Redesigning a nanobody against a Campylobacter sputorum nucleotidyltransferase

The surface this nanobody covers is mostly helical, with exposed hydrophobic side chains lying beside charged and polar ones. It belongs to a nucleotidyltransferase family protein from Campylobacter sputorum. Everything said here about structure and binding comes from computation, not measurement.

Target: MLTKDDILKYLSEIKPLLQKDGIKEIGLFESYAIGEEETNSDVDLVVFTEKEFLDRLKGIDCILYFENLREKISKDLNKPVDLVKVFQKKN

Starting nanobody: QVKLEESGGGLVQAGGSLRLSCAASERTVNSKAVAWFRQAPGAEREFVAVIFGYRGRTYYADSVKGRFTISRDNAKVTVYLQMNNLKREDTAVYFCAVVPGLGILTKPESYGYWGQGTQVTVSS

Predicted structure:
């Protein structure tokens, strides 16, 4: 059964690759984060971007980047994944 | 390498319809995202549409939204591009490709393998 520790280990392994793309941080929240997961629980992740992320990946490129990332993580964990994206502003 | 074969191209009058097929050699493609690109003479390959494996979400280039529909039939291990209300600017060789793990998915450089393509010619 997939656990919080399994997910955190996985996230630590992919984080360097994501940082090359301009992702500042990726974290776990909701059911898995608080230990209330069930067999069919979604894995809920939050992604924080670096300040200039949207300058480099605009429009559909940004949309497809995150959809592809969600697909990759879902396949790697063999679980449904939701990604919440928090874009940093230059202000 | 997973082999993809495009088919269904041809000559069609403007306003007409055509359905392209992208048949895969391995069932593992059913769990992978597949994209269509096209290349007009003298132009670079451009992104047309993508269908993702999980939950089947689809995305389209602005130039084809509302006219083209990407879909898949996992029993036949085939991805389709239904093209309606075709225009002369849709004339191109159409290619399908398996979406890579990471990269910018609208850039052909992100893709490692391409099929032979299928010619679509739209006459006035």
């Amino acid at each position: 059964m997939l656990t919080k520790d399994d997910i955190l280990k996985y996230l630590s392994e992919i984080k360097p690759l994501l940082q090359k793309d301009g992702i500042k941080e990726i974290g776990l929240f909701e059911s898995y984060a608080i230990g209330e997961e069930e067999t069919n629980s979604d894995v809920d992740l939050v992604v924080f971007t670096e300040k200039e992320f949207l300058d480099r990946l605009k429009g559909i490129d940004c949309i497809l980047y995150f959809e592809n990332l969600r697909e990759k993580i879902s396949k790697d964990l063999n679980k449904p994944v939701d990604l919440v994206k928090v874009f940093q502003k230059k202000n | 390498q997973v082999k993809l074969e495009e088919s269904g191209g041809g000559l069609v009058q403007a306003g007409g319809s055509l359905r392209l097929s992208c048949a895969a050699s391995e069932r593992t493609v059913n769990s992978k995202a597949v994209a269509w690109f096209r290349q007009a003479p003298g132009a670079e390959r451009e992104f047309v549409a993508v269908i993702f494996g999980y939950r089947g979400r689809t995305y389209y280039a602005d130039s084809v939204k509302g006219r083209f529909t990407i879909s898949r039939d996992n029993a036949k291990v085939t991805v389709y591009l239904q093209m309606n209300n075709l225009k002369r600017e849709d004339t191109a060789v159409y290619f399908c490709a398996v979406v890579p793990g990471l990269g910018i998915l609208t850039k052909p450089e992100s893709y490692g393998y391409w099929g032979q393509g299928t010619q679509v010619t739209v006459s006035s």

Numbering runs sequentially along each chain, not by an antibody scheme. The binder's CDR2 and CDR3 loops lie against the target helix spanning Ile60 to Lys75. Each round makes replacements in the best design so far, initially the starting nanobody, and is compared with it.

The first round puts serine in place of Gly53, serine in place of Gly101 and proline in place of Ile104, and the complex is predicted to form about as readily. Both serines keep their backbone hydrogen bonds, and Ser53 adds a bond to target Glu71. Pro104 still touches target Leu57 but loses Asp61. Gain and loss may cancel, and the starting design stays.

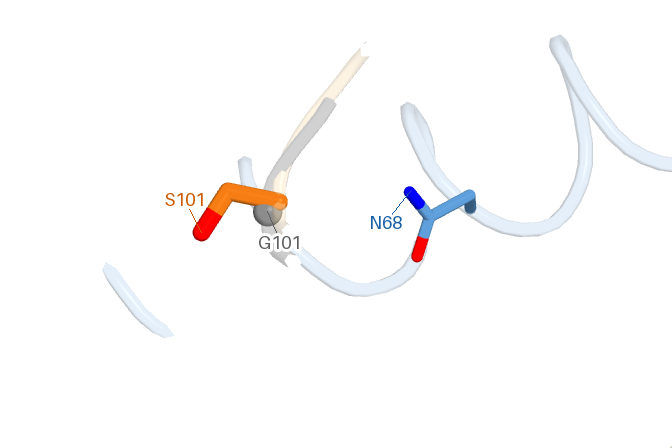
Serine in place of Gly101 beside target Asn68, with the old side chain gray, the new one orange and target residues blue. Here and below, any dashes link polar atoms that lie close in one sampled model; the discussion ignores those that don't recur across predictions.

With arginine in place of Tyr59 and tyrosine in place of Leu102, the predicted bottom line is much poorer binding. Tyr59, in CDR2, rests on target Ile63, Leu64 and Glu67, while Leu102, in CDR3, touches target Leu17. Added charge or polarity may suit these largely hydrophobic spots badly, but the variant has no reliable pose to inspect.

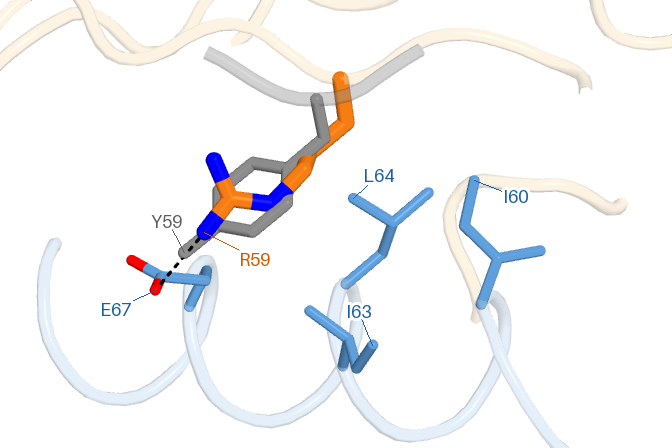
Arginine in place of Tyr59, with target Ile60, Ile63, Leu64 and Glu67.

What phenylalanine in place of Tyr54 and serine in place of Arg57 do to predicted binding is leave it about level. Phe54 keeps its hold on target Glu71 and reaches Ser74. Ser57 gives up a salt bridge to target Glu67 but also escapes the like charge of Arg70, perhaps an even trade. Neither is kept.

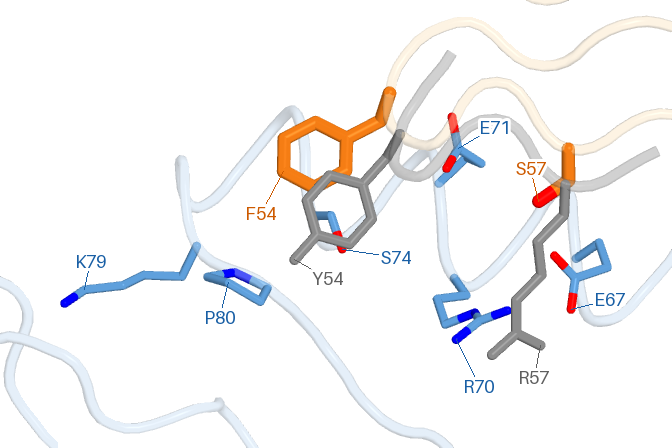
Phenylalanine in place of Tyr54 and serine in place of Arg57, near target Glu67, Arg70, Glu71 and Ser74.

With tryptophan in place of Tyr54 and tyrosine in place of Leu105, the binder is predicted to fall far short of the best design so far. No dependable pose emerges. Tyr54 lies on target Glu71, and Leu105 fits against target Leu64 and Asn68, so either larger ring could crowd the helix.

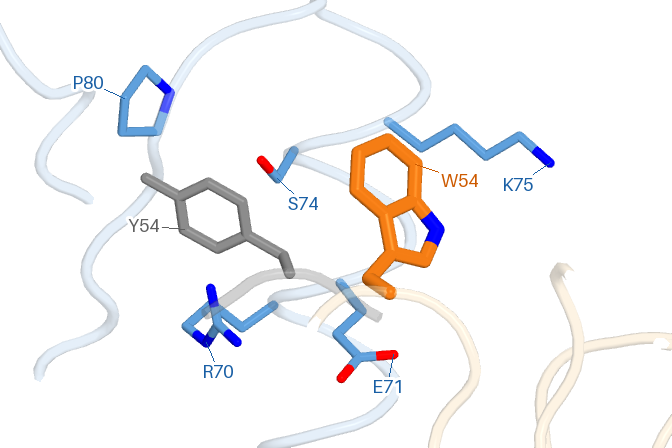
Tryptophan in place of Tyr54, with target Arg70, Glu71, Ser74 and Lys75.

Given isoleucine in place of Phe52, serine in place of Gly53 and asparagine in place of Tyr54, binding is expected to decrease. The pose becomes uncertain. The ring of Phe52 spans target Leu64, Glu67, Asn68 and Glu71, a stretch isoleucine probably cannot cover, although Asn54 could share the blame.

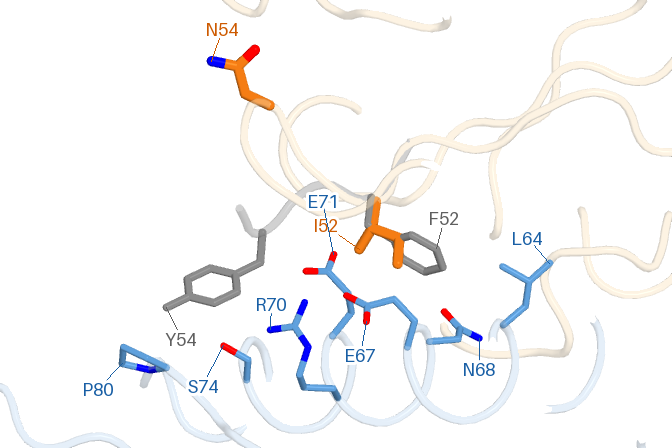
Isoleucine in place of Phe52 and asparagine in place of Tyr54, laid onto the earlier pose near target Leu64, Glu67, Asn68 and Glu71.

Upon putting leucine in place of Val50 and isoleucine in place of Tyr54, the modelled complex forms more readily. Ile54 keeps the backbone bond and packing at target Glu71 and also reaches Lys75, whose long hydrocarbon stem can suit an aliphatic neighbor. Leu50 only grazes target Leu64, where valine sat closely, and binder Arg57 no longer lies near target Arg70. Both replacements enter the best design so far.

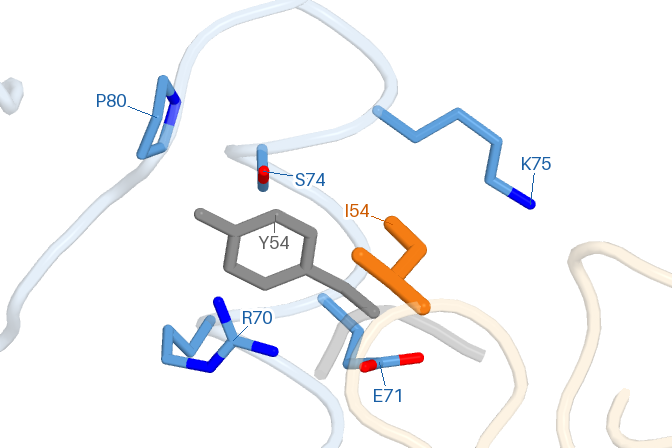
Isoleucine in place of Tyr54, with target Arg70, Glu71, Ser74 and Lys75.

For asparagine in place of Phe52 and leucine in place of Gly101, the prediction is much poorer binding. The variant cannot be placed with confidence. Asparagine removes the broad ring lying on the helix, while leucine adds bulk where the binder's backbone bonds to target Asn68. Either could be costly.

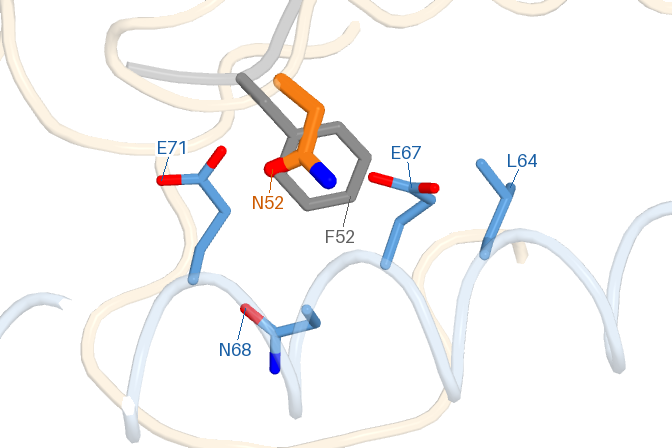
Asparagine in place of Phe52, with target Leu64, Glu67, Asn68 and Glu71.

The predicted effect of aspartate in place of Ser31 and tyrosine in place of Lys32 is to strengthen binding. Both original CDR1 residues merely brush target Lys75. Tyr32 now packs against it, while Asp31 remains a glancing contact. Trading a positive charge for a negative one near this lysine plausibly helps too. Both are carried forward.

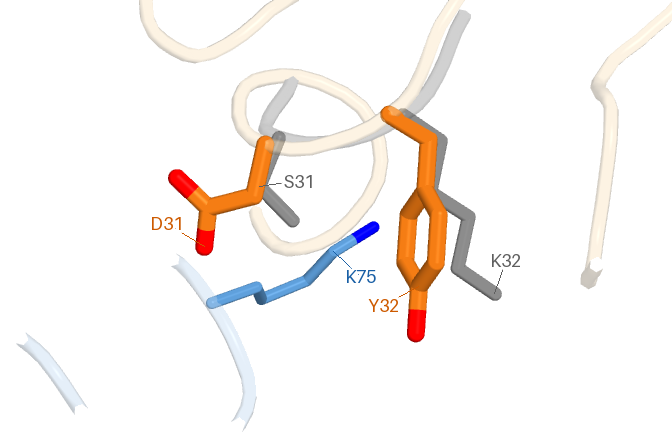
Aspartate in place of Ser31 and tyrosine in place of Lys32, beside target Lys75.

With isoleucine in place of Leu50, leucine in place of Arg55 and proline in place of Val99, the binder is predicted to outbind the best design so far. Ile50 and framework Phe47 now sit snugly on target Leu64, and binder Asp31 gains a backbone bond to target Lys75. Leu55 lies on target Arg70 without arginine's repulsion, though it forfeits a salt bridge to Glu67, and binder Arg57 is again near Arg70. Pro99 makes no steady contact but may stiffen CDR3. All three are kept, with the credit undivided.

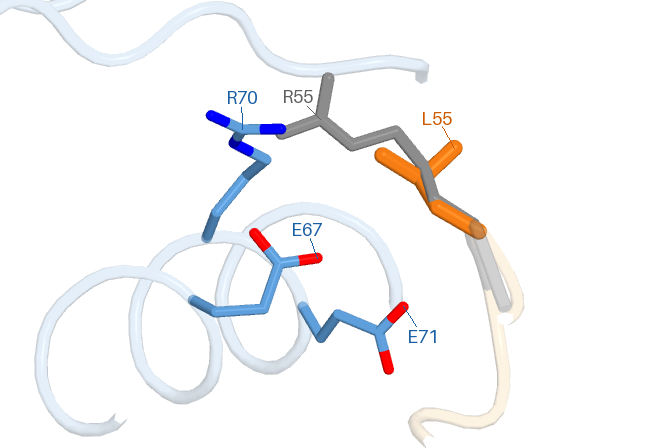
Leucine in place of Arg55, with target Glu67, Arg70 and Glu71.

Once the binder has arginine in place of Asp31 and tyrosine in place of Phe52, binding is expected to drop sharply. No trustworthy pose remains. Arginine would bring a positive charge toward target Lys75, and tyrosine would push a hydroxyl into the closely packed site around target Asn68.

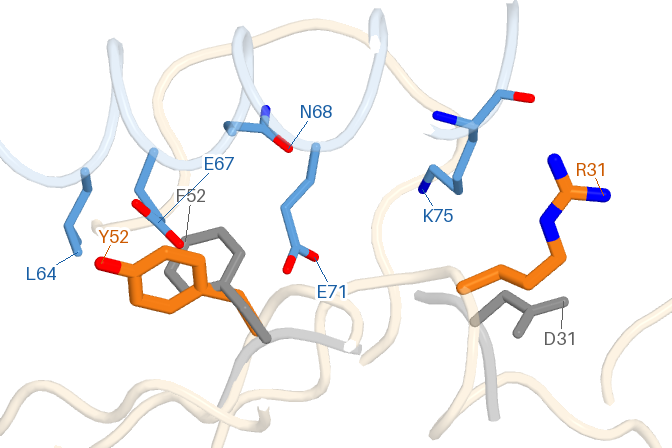
Tyrosine in place of Phe52 and arginine in place of Asp31, laid onto the earlier pose near target Leu64, Asn68, Glu71 and Lys75.

Upon putting proline in place of Gly101 and valine in place of Leu102, the modelled complex forms far less readily. Leu102 by now rests on target Asn68, Leu69 and Lys72, whereas valine meets Leu18, Tyr65 and Lys72. The backbone bond from position 101 to target Asn68 survives, and binder Pro100 and Thr106 even gain contacts. The contacts do not explain so large a loss, though loop strain might.

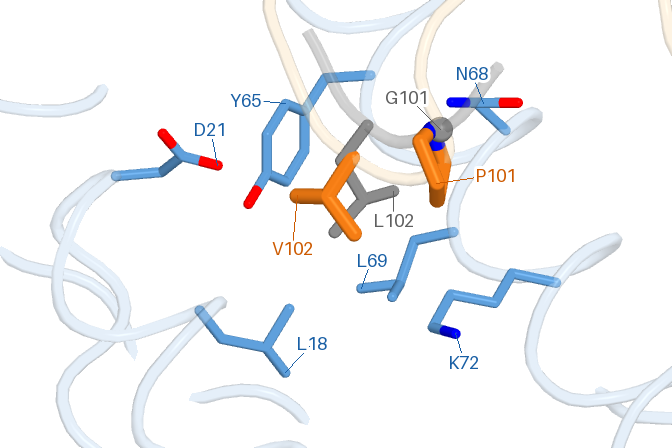
Valine in place of Leu102 and proline in place of Gly101, near target Leu18, Tyr65, Asn68, Leu69 and Lys72.

For tryptophan in place of Ile50 and lysine in place of Thr106, the computed verdict is much poorer binding. The variant finds no convincing pose. Tryptophan may be too large for the space against target Leu64, and lysine removes the hydroxyl available to bond with target Asp61.

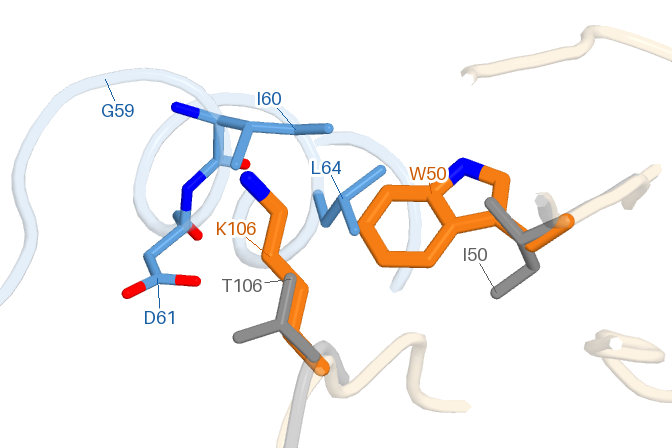
Lysine in place of Thr106 and tryptophan in place of Ile50, laid onto the earlier pose near target Ile60, Asp61 and Leu64.

Serine in place of Gly53 and arginine in place of Leu55 leave predicted binding about as it is. Ser53 again adds a hydrogen bond to target Glu71. Arg55 regains its salt bridge to target Glu67 along with its repulsion from Arg70, which suggests that leucine here was not the sole source of the earlier gain. Neither is kept.

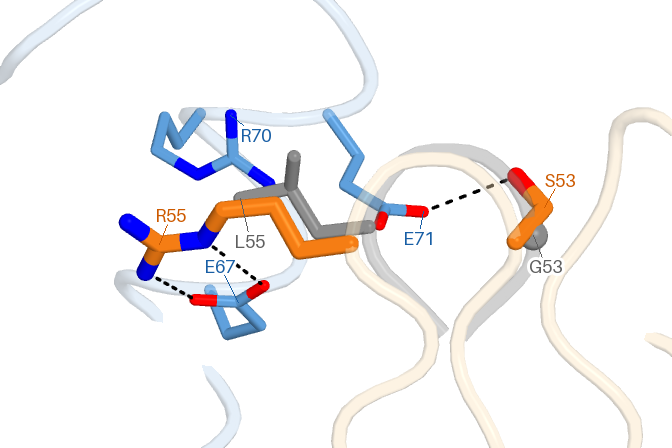
Arginine in place of Leu55 and serine in place of Gly53, with target Glu67, Arg70 and Glu71.

With serine in place of Tyr59 and phenylalanine in place of Leu102, the modelled binder badly underperforms the best design so far. Serine only skims target Ile60 and Leu64, where tyrosine covered Ile63 and Leu64. Phe102 leaves target Asn68 and reaches Ile14, Leu17 and Leu18, while binder Leu55 loses its backbone bond to target Glu71. The new hydrophobic contacts apparently cannot offset the losses.

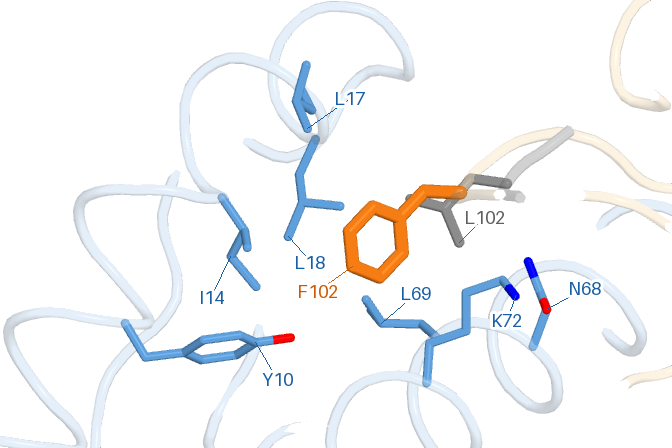
Phenylalanine in place of Leu102, with target Ile14, Leu17, Leu18, Asn68, Leu69 and Lys72.

Given glutamate in place of Tyr32 and tyrosine in place of Ile54, binding is expected to decrease. Glu32 forms a salt bridge with target Lys75, which Tyr32 is now only brushing, but exposed salt bridges often add little. Tyr54 keeps the backbone bond to target Glu71 while its packing shifts from Glu71 to Ser74. Together with the earlier gain, this hints that isoleucine fits better.

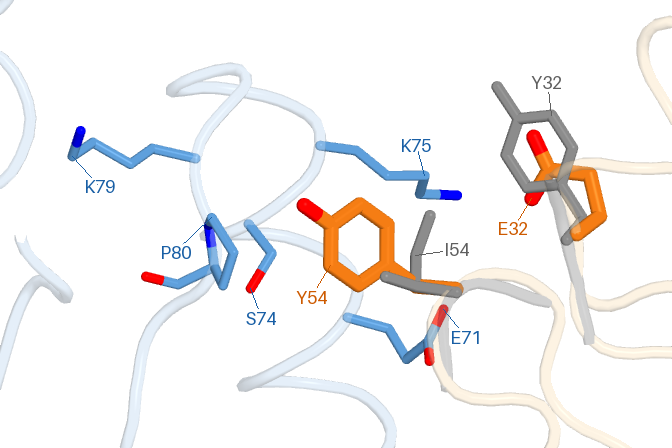
Tyrosine in place of Ile54 and glutamate in place of Tyr32, near target Glu71, Ser74 and Lys75.

Upon putting lysine in place of Leu55 and glutamine in place of Arg57, the complex is predicted to form less readily. Lys55 brings a like charge to target Arg70 and loses the backbone bond to Glu71. Gln57 escapes Arg70 but gives up the salt bridge to target Glu67. Unlike arginine, lysine at 55 gains no compensating salt bridge, which may explain the decline.

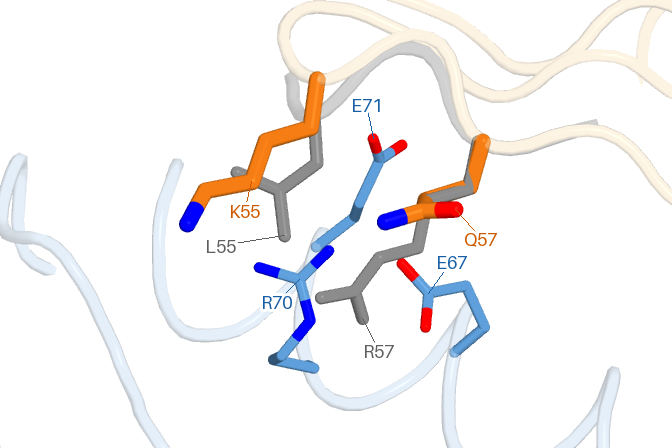
Lysine in place of Leu55 and glutamine in place of Arg57, with target Glu67, Arg70 and Glu71.

For phenylalanine in place of Leu55 and lysine in place of Thr106, the prediction is much poorer binding. Phe55 extends its packing from target Arg70 to Glu71 and Ser74, while Lys106 trades the hydrogen bond to target Asp61 for contact with Ile60. Binder Phe47 and Ile50 lose their packing on target Leu64, and Asp31 its bond to Lys75, suggesting that the whole binder shifts.

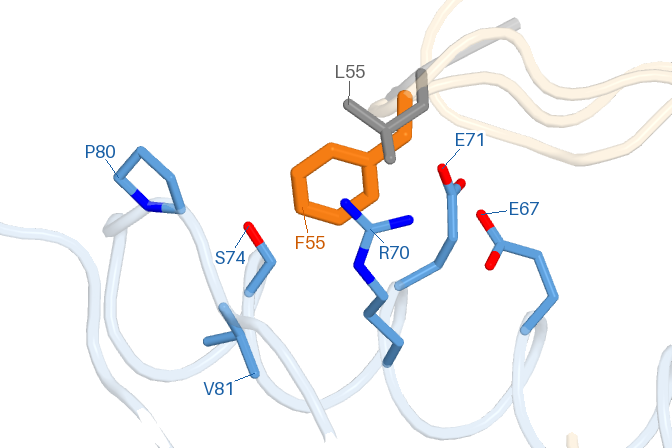
Phenylalanine in place of Leu55, with target Glu67, Arg70, Glu71 and Ser74.

The best design overall comes from the ninth round and carries Asp31, Tyr32, Ile50, Ile54, Leu55 and Pro99. It is predicted to bind far better than the starting nanobody, with a confidently modelled interface.

Final nanobody: QVKLEESGGGLVQAGGSLRLSCAASERTVNDYAVAWFRQAPGAEREFVAIIFGILGRTYYADSVKGRFTISRDNAKVTVYLQMNNLKREDTAVYFCAVPPGLGILTKPESYGYWGQGTQVTVSS

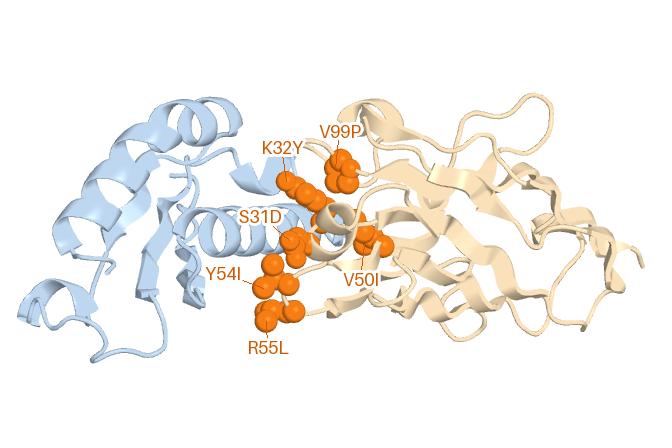
The final complex, with the target pale blue, the binder pale orange and side chains that differ from the start as orange spheres.

The predictions favor a binder that surrounds target Leu64 with well-fitted hydrophobic side chains: Phe47, Ile50, Phe52, Tyr59 and Leu105. They favor backbone bonds from binder positions 53 to 55 to target Glu71 and from Gly101 to target Asn68, with leucine at 102 and threonine at 106 to meet target Asp61. Near target Lys75 they prefer isoleucine at 54 and the Asp31 and Tyr32 pair. Between target Glu67 and Arg70 there is more freedom, since arginine both attracts and repels there.

The predictions argue against replacing Phe52, Tyr59 or Leu102, adding bulk at 50 or 105, and placing lysine at 106 or positive charge near target Lys75. Because replacements always came in groups, each of these preferences is an inference.